Reading a nanobody interface on a DUF1573 domain-containing protein, one change at a time

The target is a DUF1573 domain-containing protein from Flavobacteriales, and the binder is a nanobody, with each chain numbered sequentially from its first residue.

Target sequence: MQEGAAEITFSKHEHDFGTIPEGEKAETVFEFKNTGKSALIITNAKATCGCTVPEWPKEPIAPGESGKISVIFNSKGRPGKNSKTVTLTTNTAKGKESVVIKANVTPKVKPS

Starting nanobody: EVQLVESGGGLVQPGGSLRLSCAASGGTFEILIMGWFRQAPGKEREFVAAINVSSGKAAYADSVKGRFTISADNSKNTAYLQMNSLKPEDTAVYYCAKYSPGPLYDWGQGTLVTVSS

This is the structural model for those sequences.
């Protein structure tokens, strides 16, 4: 059955932390708006290893209203270039929506 | 499998009120989001309201804001739709829905609401 679907529009689809030292926890927020005609429902938020999503809206988000997804990247043990995907399970037409974080992690001071 | 049972529909005059109920039963899964959709003759089914039954937070379509109130009894897996200041354009079959992961909903069979003088 097809009804007016929820749609999610992010202000950014990617966040690059740039170069950070290993051991840093970097945080960003992905802001979004429900640009659809039905309530937007997010039932799950998962990220690839190294990221956590400590907060995401559990309540239905009305058409025209906004919300936020917090993402934390823990760089410990992850030197070099990192690209991590955060996947939301939603009631949008695709059923899943994603954003990406990136970081170039410099190792902690190495012994000579 | 979840079962959704709507009740409370009927005939009412413009300006009147009705209260719809939707009881969820069966299955073993958690019910967090319930809602109401409606379908008028010749039109597509449209969103009316949804609620997180645990938190009580709700969302409404613009066409019903201020007139309709969705609520829930968390202990009974039941959602209610209080419809006030009813208009002829609110005439529709009202469907209870329970959100399933992904784009899917579980639906009830619907209850008819007719607003007519």
């Amino acid at each position: 059955m097809q009804e007016g679907a929820a749609e999610i529009t992010f202000s950014k689809h990617e966040h690059d932390f740039g170069t950070i030292p290993e051991g840093e926890k970097a945080e960003t927020v992905f802001e979004f708006k429900n640009t659809g005609k039905s309530a937007l429902i997010i039932t799950n938020a998962k990220a690839t290893c190294g990221c956590t999503v400590p907060e995401w809206p559990k309540e239905p988000i009305a058409p025209g209203e906004s919300g936020k997804i917090s993402v934390i990247f823990n760089s410990k043990g992850r030197p070099g270039k990192n690209s991590k995907t955060v996947t939301l399970t939603t009631n949008t037409a695709k059923g899943k929506e994603s954003v990406v974080i990136k970081a170039n992690v410099t190792p902690k001071v190495k012994p000579s | 499998e979840v079962q959704l049972v709507e009740s409370g529909g009927g005939l009412v005059q413009p300006g009147g009120s009705l209260r719809l109920s939707c009881a969820a039963s069966g299955g073993t899964f958690e019910i967090l989001i319930m809602g109401w959709f409606r379908q008028a003759p010749g039109k597509e089914r449209e969103f009316v309201a949804a609620i997180n039954v645990s938190s009580g937070k709700a969302a409404y379509a613009d066409s019903v804001k201020g007139r309709f109130t969705i609520s829930a009894d968390n202990s009974k897996n039941t959602a209610y739709l209080q419809m006030n200041s009813l208009k002829p354009e609110d005439t529709a079959v009202y469907y209870c829905a329970k959100y399933s992961p992904g784009p899917l909903y579980d639906w009830g069979q619907g209850t008819l609401v007719t607003v007519s003088s």

Every structure and binding effect described here was computed, not measured; the effects are plausible, but they remain predictions.

The first mutant carried proline in place of Tyr99, in CDR3 of the nanobody. Predicted affinity fell, so the starting design stayed the reference. Tyr99 had lain against the target's Ile41, Thr43 and Asn91, whereas the proline kept only Ile41. A new contact between the binder's Pro103 and the target's Ala93 did not make up the difference. The likely reason is size: proline is too small to cover what the tyrosine ring covered.

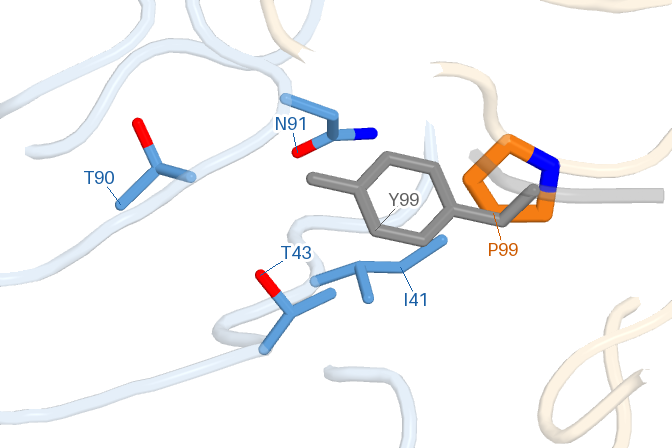
Proline (orange) in place of the nanobody's Tyr99 (gray), with the target's Ile41, Thr43, Thr90 and Asn91 in blue. Each close-up shows one of several predicted models, with close polar atoms joined by dashes; only those that persist from model to model count as bonds in the text.

The next mutant had tyrosine in place of Ile33, in CDR1. Predicted binding was stronger, and this mutant became the reference. Ile33 had touched only the target's Ile41. Tyr33 covered Ile41, Thr43 and Pro60, and its side chain hydrogen-bonded to the backbone of the target's Lys58. A large aromatic ring with a polar hydroxyl probably suits this spot because it can do both jobs at once.

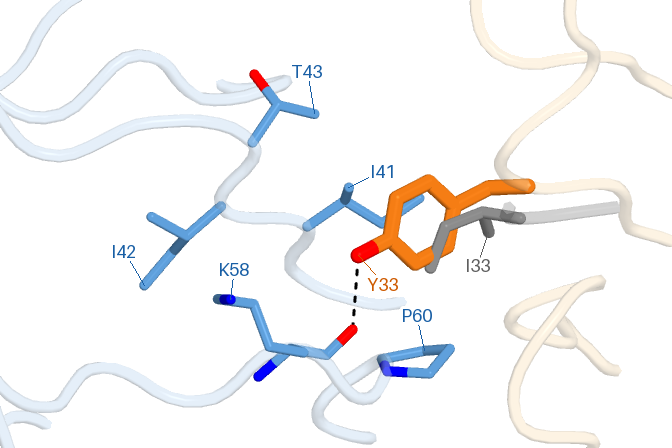
Tyrosine in place of the nanobody's Ile33, near the target's Ile41, Ile42, Thr43, Lys58 and Pro60.

Methionine in place of Ala59, in CDR2, came next. The calculation strongly disfavored it, and the reference was kept. Ala59 sat against the target's Pro60 and Ala62. With methionine there, the model could not settle on a trustworthy arrangement of the two proteins, so the new contacts cannot be read. One inference is that the longer side chain was too bulky for a place that alanine fitted.

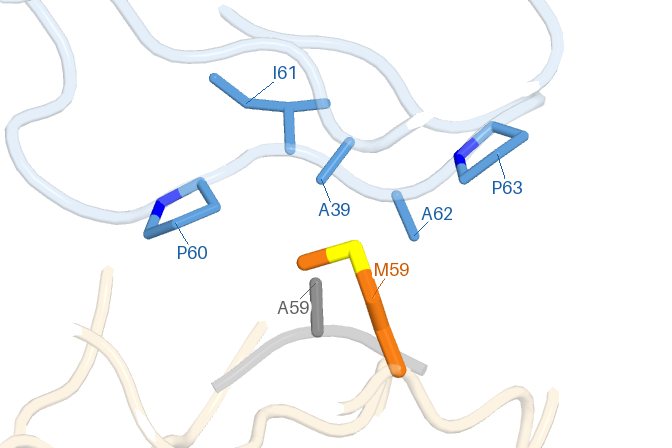
Methionine in place of the nanobody's Ala59, with the target's Ala39, Pro60, Ile61, Ala62 and Pro63.

Histidine in place of Tyr105, in CDR3, left predicted affinity about where it was, and the reference did not change. Tyr105 had formed a hydrogen bond with the target's Asn91; the histidine made no lasting contact of its own. That bond therefore seems to have contributed little to the prediction in this version of the design.

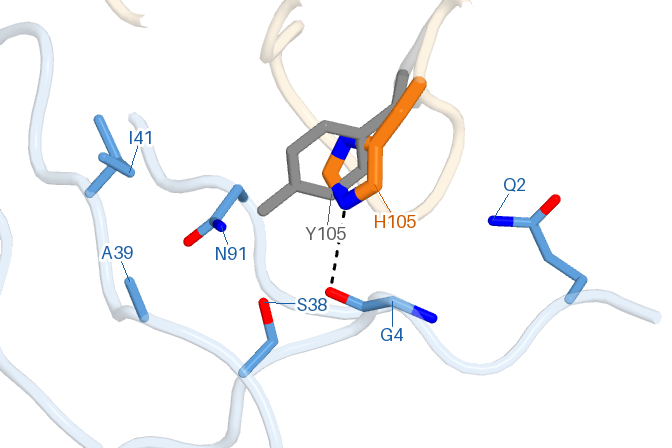
Histidine in place of the nanobody's Tyr105, with the target's Gln2, Gly4, Ser38, Ala39, Ile41 and Asn91.

Another mutant put alanine in place of Tyr33, the CDR1 residue now in the reference. It was expected to hurt binding and was not carried forward. The alanine still met the target's Ile41, but contact with Thr43 and Pro60 was gone, as was the hydrogen bond to Lys58. Neighboring binder residues Leu32, Phe47 and Asn52 picked up some new contacts, apparently not enough to replace a large side chain with a small one.

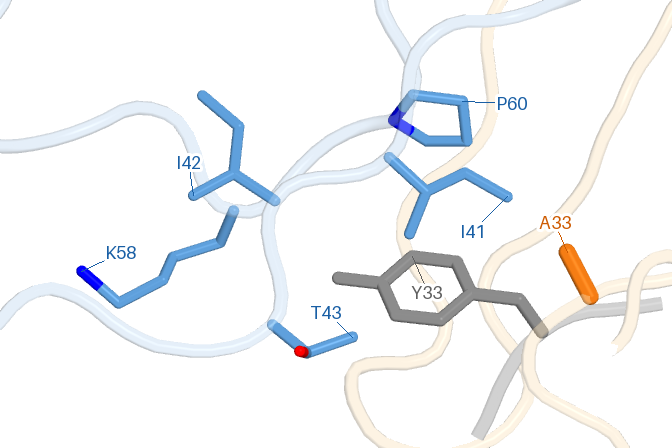
Alanine in place of the nanobody's Tyr33, near the target's Ile41, Ile42, Thr43, Lys58 and Pro60.

Two neighboring CDR2 changes were then made together: serine in place of Ala50 and phenylalanine in place of Ile51. Predicted binding was far weaker, and the reference stood. Ala50 had rested on the target's Pro60, which Ile51 only grazed. The model gave no dependable placement for the double mutant, so its contacts explain nothing, and the harm cannot be assigned to either change.

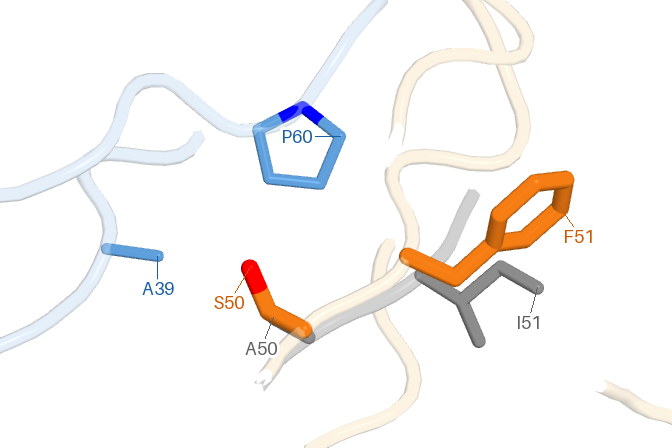
Serine in place of Ala50 and phenylalanine in place of Ile51, laid onto the earlier design's pose, with the target's Ala39 and Pro60.

The following mutant also had two changes, proline in place of Ala59 in CDR2 and asparagine in place of Tyr105 in CDR3. Predicted affinity fell, and the mutant was dropped. Pro59 kept both of alanine's contacts, with the target's Pro60 and Ala62. Asn105 lost the hydrogen bond to the target's Asn91 and made only slight contact there and with Gly4 and Ser38. Since the changes were tested as a pair, the loss cannot be pinned on one of them.

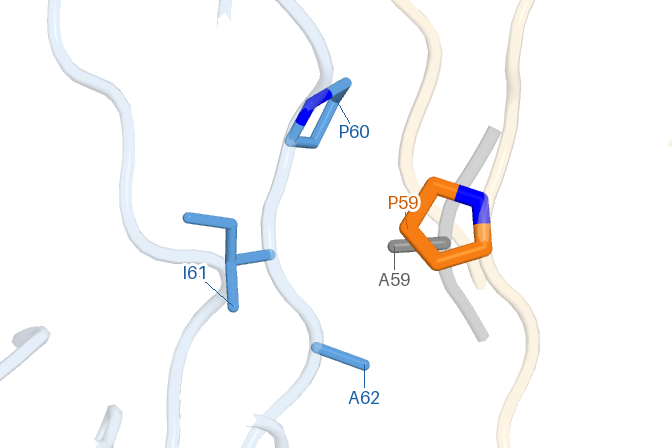
Proline in place of the nanobody's Ala59, with the target's Pro60, Ile61 and Ala62.

Asparagine in place of Lys57, in CDR2, made almost no difference to predicted binding, and the reference was retained. Both side chains lay against the target's Glu59. A salt bridge elsewhere, between the binder's Glu44 and the target's Lys37, disappeared. Lysine's positive charge might have been expected to matter beside a glutamate, but the prediction showed no clear need for it.

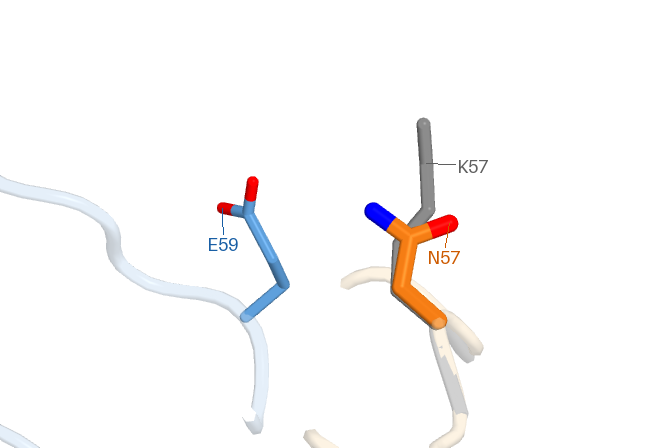
Asparagine in place of the nanobody's Lys57, beside the target's Glu59.

Serine in place of Tyr33, in CDR1, was heavily disfavored by the calculation, leaving the reference as it was. Serine touched the target's Ile41 but lost Thr43, Pro60 and the hydrogen bond to Lys58. It is polar, as tyrosine's hydroxyl is, yet it is small and has no ring, which probably explains why it could not stand in.

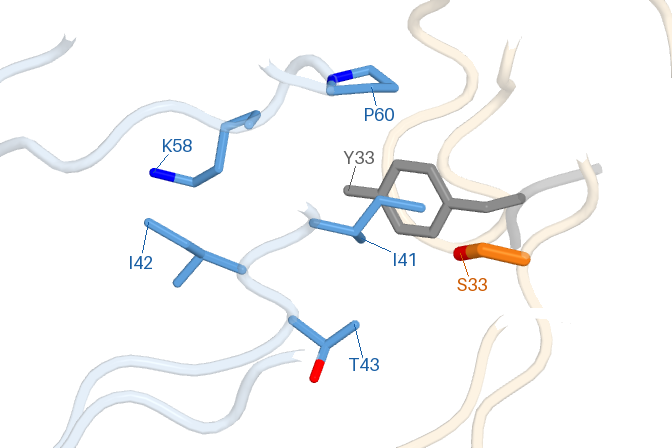
Serine in place of the nanobody's Tyr33, near the target's Ile41, Ile42, Thr43, Lys58 and Pro60.

In the next mutant, asparagine took the place of Leu104, in CDR3. Predicted affinity rose, and the mutant became the new reference. Neither side chain held a lasting contact with the target. Nearby, the side chain of Tyr105 gained a hydrogen bond to the backbone of the target's Gly4, while Tyr99 lost its contact with Asn91. These shifts are mixed, so the contacts do not fully explain the gain.

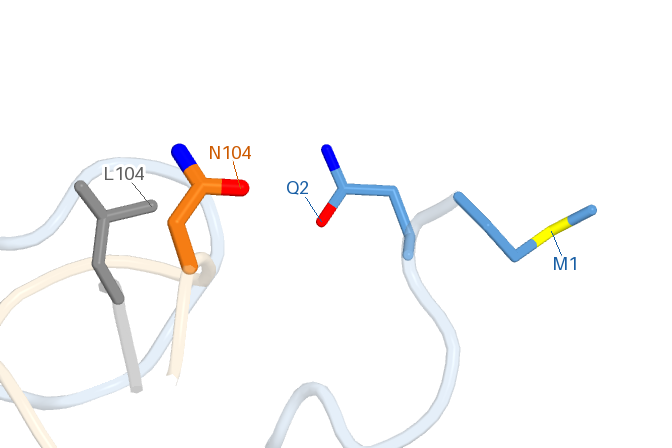
Asparagine in place of the nanobody's Leu104, near the target's Met1 and Gln2.

Two changes followed together: leucine in place of Tyr33 in CDR1, and glycine in place of Pro103 in CDR3. Predicted binding was weaker, and the reference remained. Leu33 kept the target's Ile41 and Pro60 but lost Thr43 and the hydrogen bond to Lys58. Gly103 gave up proline's firm contact with the target's Ala93 for faint touches around it. This pair alone does not show which change did the damage.

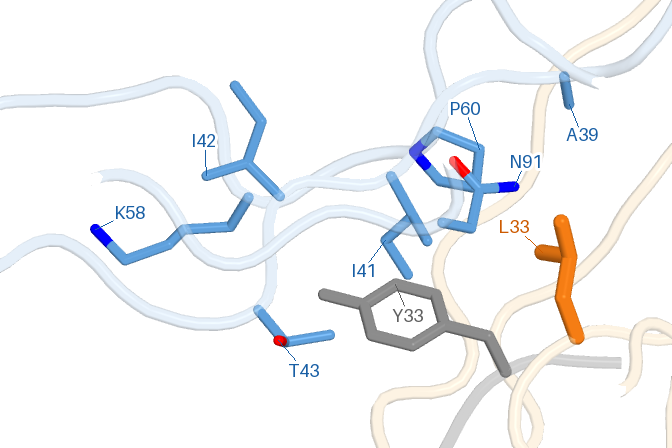
Leucine in place of the nanobody's Tyr33 in the double mutant, with the target's Ala39, Ile41, Ile42, Thr43, Lys58, Pro60 and Asn91.

Leucine in place of Tyr33 was also tried by itself. This too was expected to hurt, and it was not adopted. Again the target's Ile41 and Pro60 were kept, while Thr43 and the Lys58 hydrogen bond were lost. Leucine is greasy and fairly large, but it cannot form a side-chain hydrogen bond, a likely part of its shortfall. The change is thus unfavorable even with Pro103 intact.

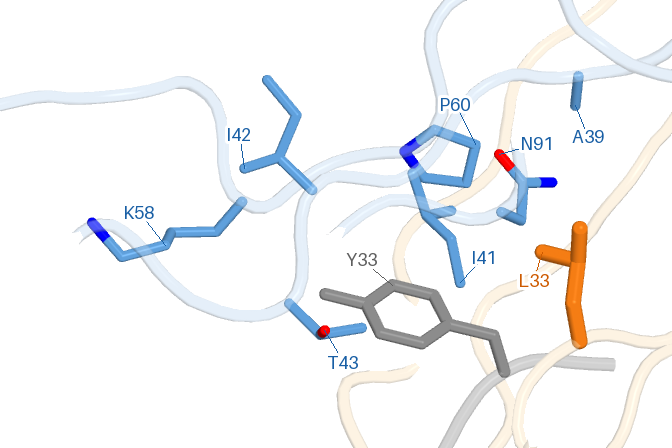
Leucine in place of the nanobody's Tyr33 as a single change, with the target's Ala39, Ile41, Ile42, Thr43, Lys58, Pro60 and Asn91.

With leucine in place of Tyr99, in CDR3, predicted affinity was essentially level, and the reference stayed put. In this reference, Tyr99 lay against the target's Ile41 and hydrogen-bonded to Ser38. Leucine kept the Ile41 contact and lost the bond. A greasy side chain of good size seems to be sufficient here, which also fits the poorer showing of the smaller proline.

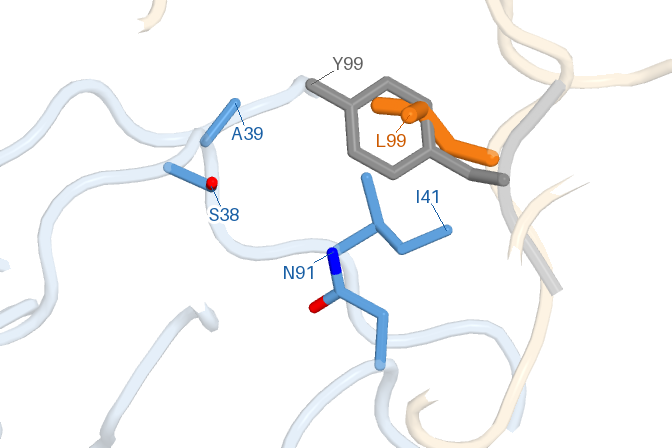
Leucine in place of the nanobody's Tyr99, with the target's Ser38, Ala39, Ile41 and Asn91.

Valine in place of Tyr33, in CDR1, was disfavored by the calculation, so the reference held. Valine met the target's Ile41 alone, without Thr43, Pro60 or the Lys58 hydrogen bond. Being greasy was apparently not enough without tyrosine's size and polar group.

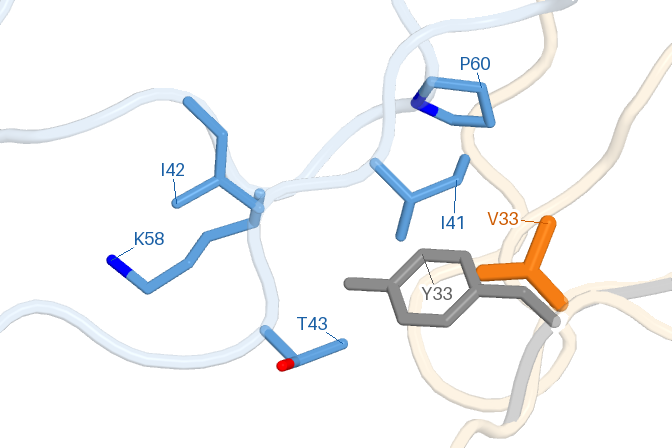
Valine in place of the nanobody's Tyr33, near the target's Ile41, Ile42, Thr43, Lys58 and Pro60.

Glutamine in place of Pro101, in CDR3, produced no real shift in predicted binding, and the reference was unchanged. Pro101 had touched the target's Thr89; glutamine held nothing steadily. The backbone hydrogen bond between the binder's Gly102 and the target's Thr90 was lost, but Tyr99 gained contacts with Thr43, Thr90 and Asn91. Those gains and losses may have roughly cancelled.

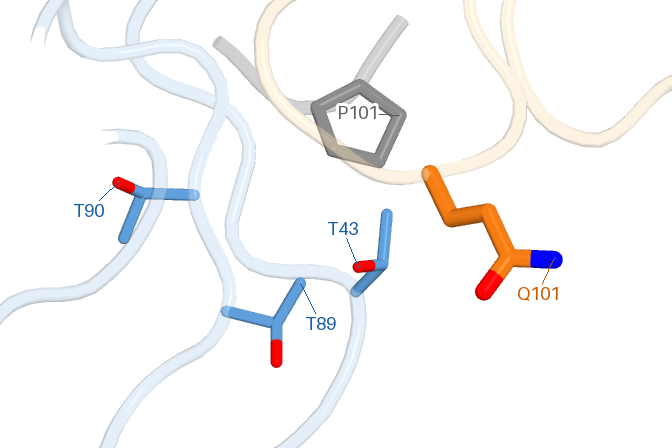
Glutamine in place of the nanobody's Pro101, with the target's Thr43, Thr89 and Thr90.

Another pair combined glutamine in place of Asn52 in CDR2 with glycine in place of Pro103 in CDR3. Predicted binding was stronger, and this double mutant became the reference. Asn52's side chain had hydrogen-bonded to the backbone of the target's Lys58; Gln52 lay against Lys58 instead. Gly103 lost the contact with Ala93, while neighboring Gly102 gained a backbone-to-backbone hydrogen bond with Thr92. The pair was never separated in this background, so the credit is shared.

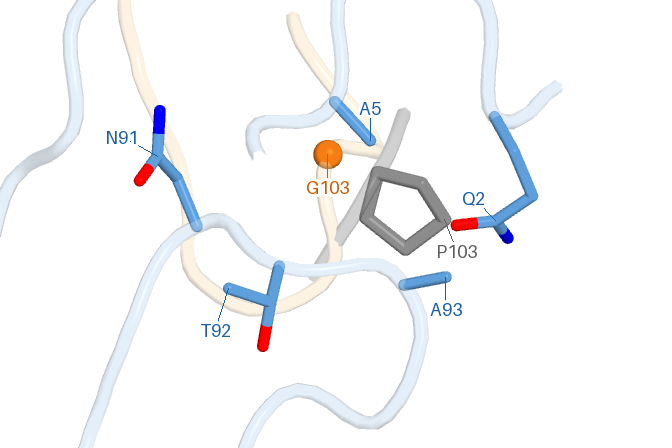
Glycine in place of the nanobody's Pro103, with the target's Gln2, Ala5, Asn91, Thr92 and Ala93.

Serine in place of Tyr33 was then repeated in this newer reference. Predicted affinity fell sharply, and the mutant was set aside. Tyr33 now touched the target's Lys58 as well as Ile41, Thr43 and Pro60; serine kept only Ile41 and lost the hydrogen bond. The binder's Arg45 also lost its salt bridge with the target's Glu3. As before, serine was probably too small to replace the ring.

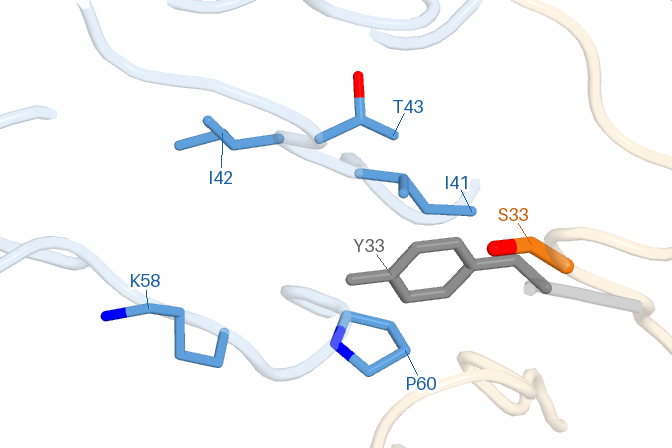
Serine in place of the nanobody's Tyr33 in the newer reference, near the target's Ile41, Ile42, Thr43, Lys58 and Pro60.

The best design overall was therefore the mutant with Gln52 and Gly103, which also carried Tyr33 and Asn104 from earlier steps. Its predicted affinity was far higher than that of the starting nanobody.

Final nanobody: EVQLVESGGGLVQPGGSLRLSCAASGGTFEILYMGWFRQAPGKEREFVAAIQVSSGKAAYADSVKGRFTISADNSKNTAYLQMNSLKPEDTAVYYCAKYSPGGNYDWGQGTLVTVSS

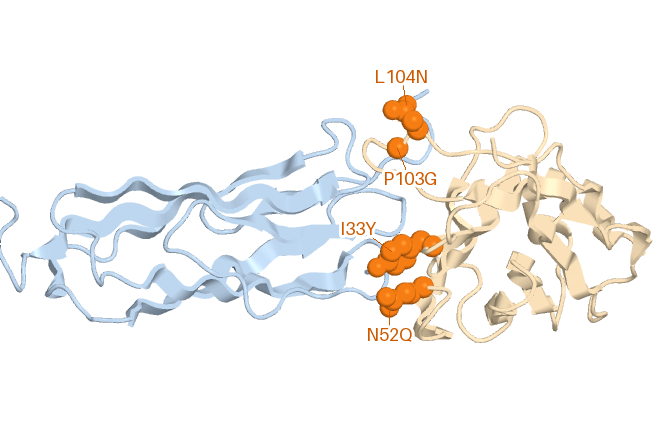
The whole final complex, with the target in pale blue, the nanobody in pale orange, and the side chains that differ from the start as orange spheres.

What the predictions favor most clearly is tyrosine at position 33 of the binder. It spans the target's Ile41, Thr43, Lys58 and Pro60 and hydrogen-bonds to the backbone of Lys58. Isoleucine, leucine, valine, alanine and serine all ranked below it, so this position appears to want size, an aromatic ring and a polar group together.

Around the target's Pro60, CDR2 calls for caution. Ala50 and Ala59 fit there, and methionine at 59 was strongly disfavored. The losses with serine at 50 and proline at 59 came alongside other changes, so they are weaker evidence. At position 52, glutamine beside Lys58 is promising, though it was tested only together with Gly103. Position 57 tolerated either lysine or asparagine near Glu59.

In CDR3, position 99 favors a sizeable side chain against Ile41: tyrosine and leucine ranked alike, while proline fell short. Asparagine is favored over leucine at 104, and in the final model it hydrogen-bonds to the target's Gln2. Position 101 accepted proline or glutamine. Position 105 accepted histidine in an earlier background, but Tyr105 bonds to both Gly4 and Asn91 in the final model, so keeping it is the cautious choice. Above all, the predictions advise against shrinking Tyr33 or enlarging Ala59.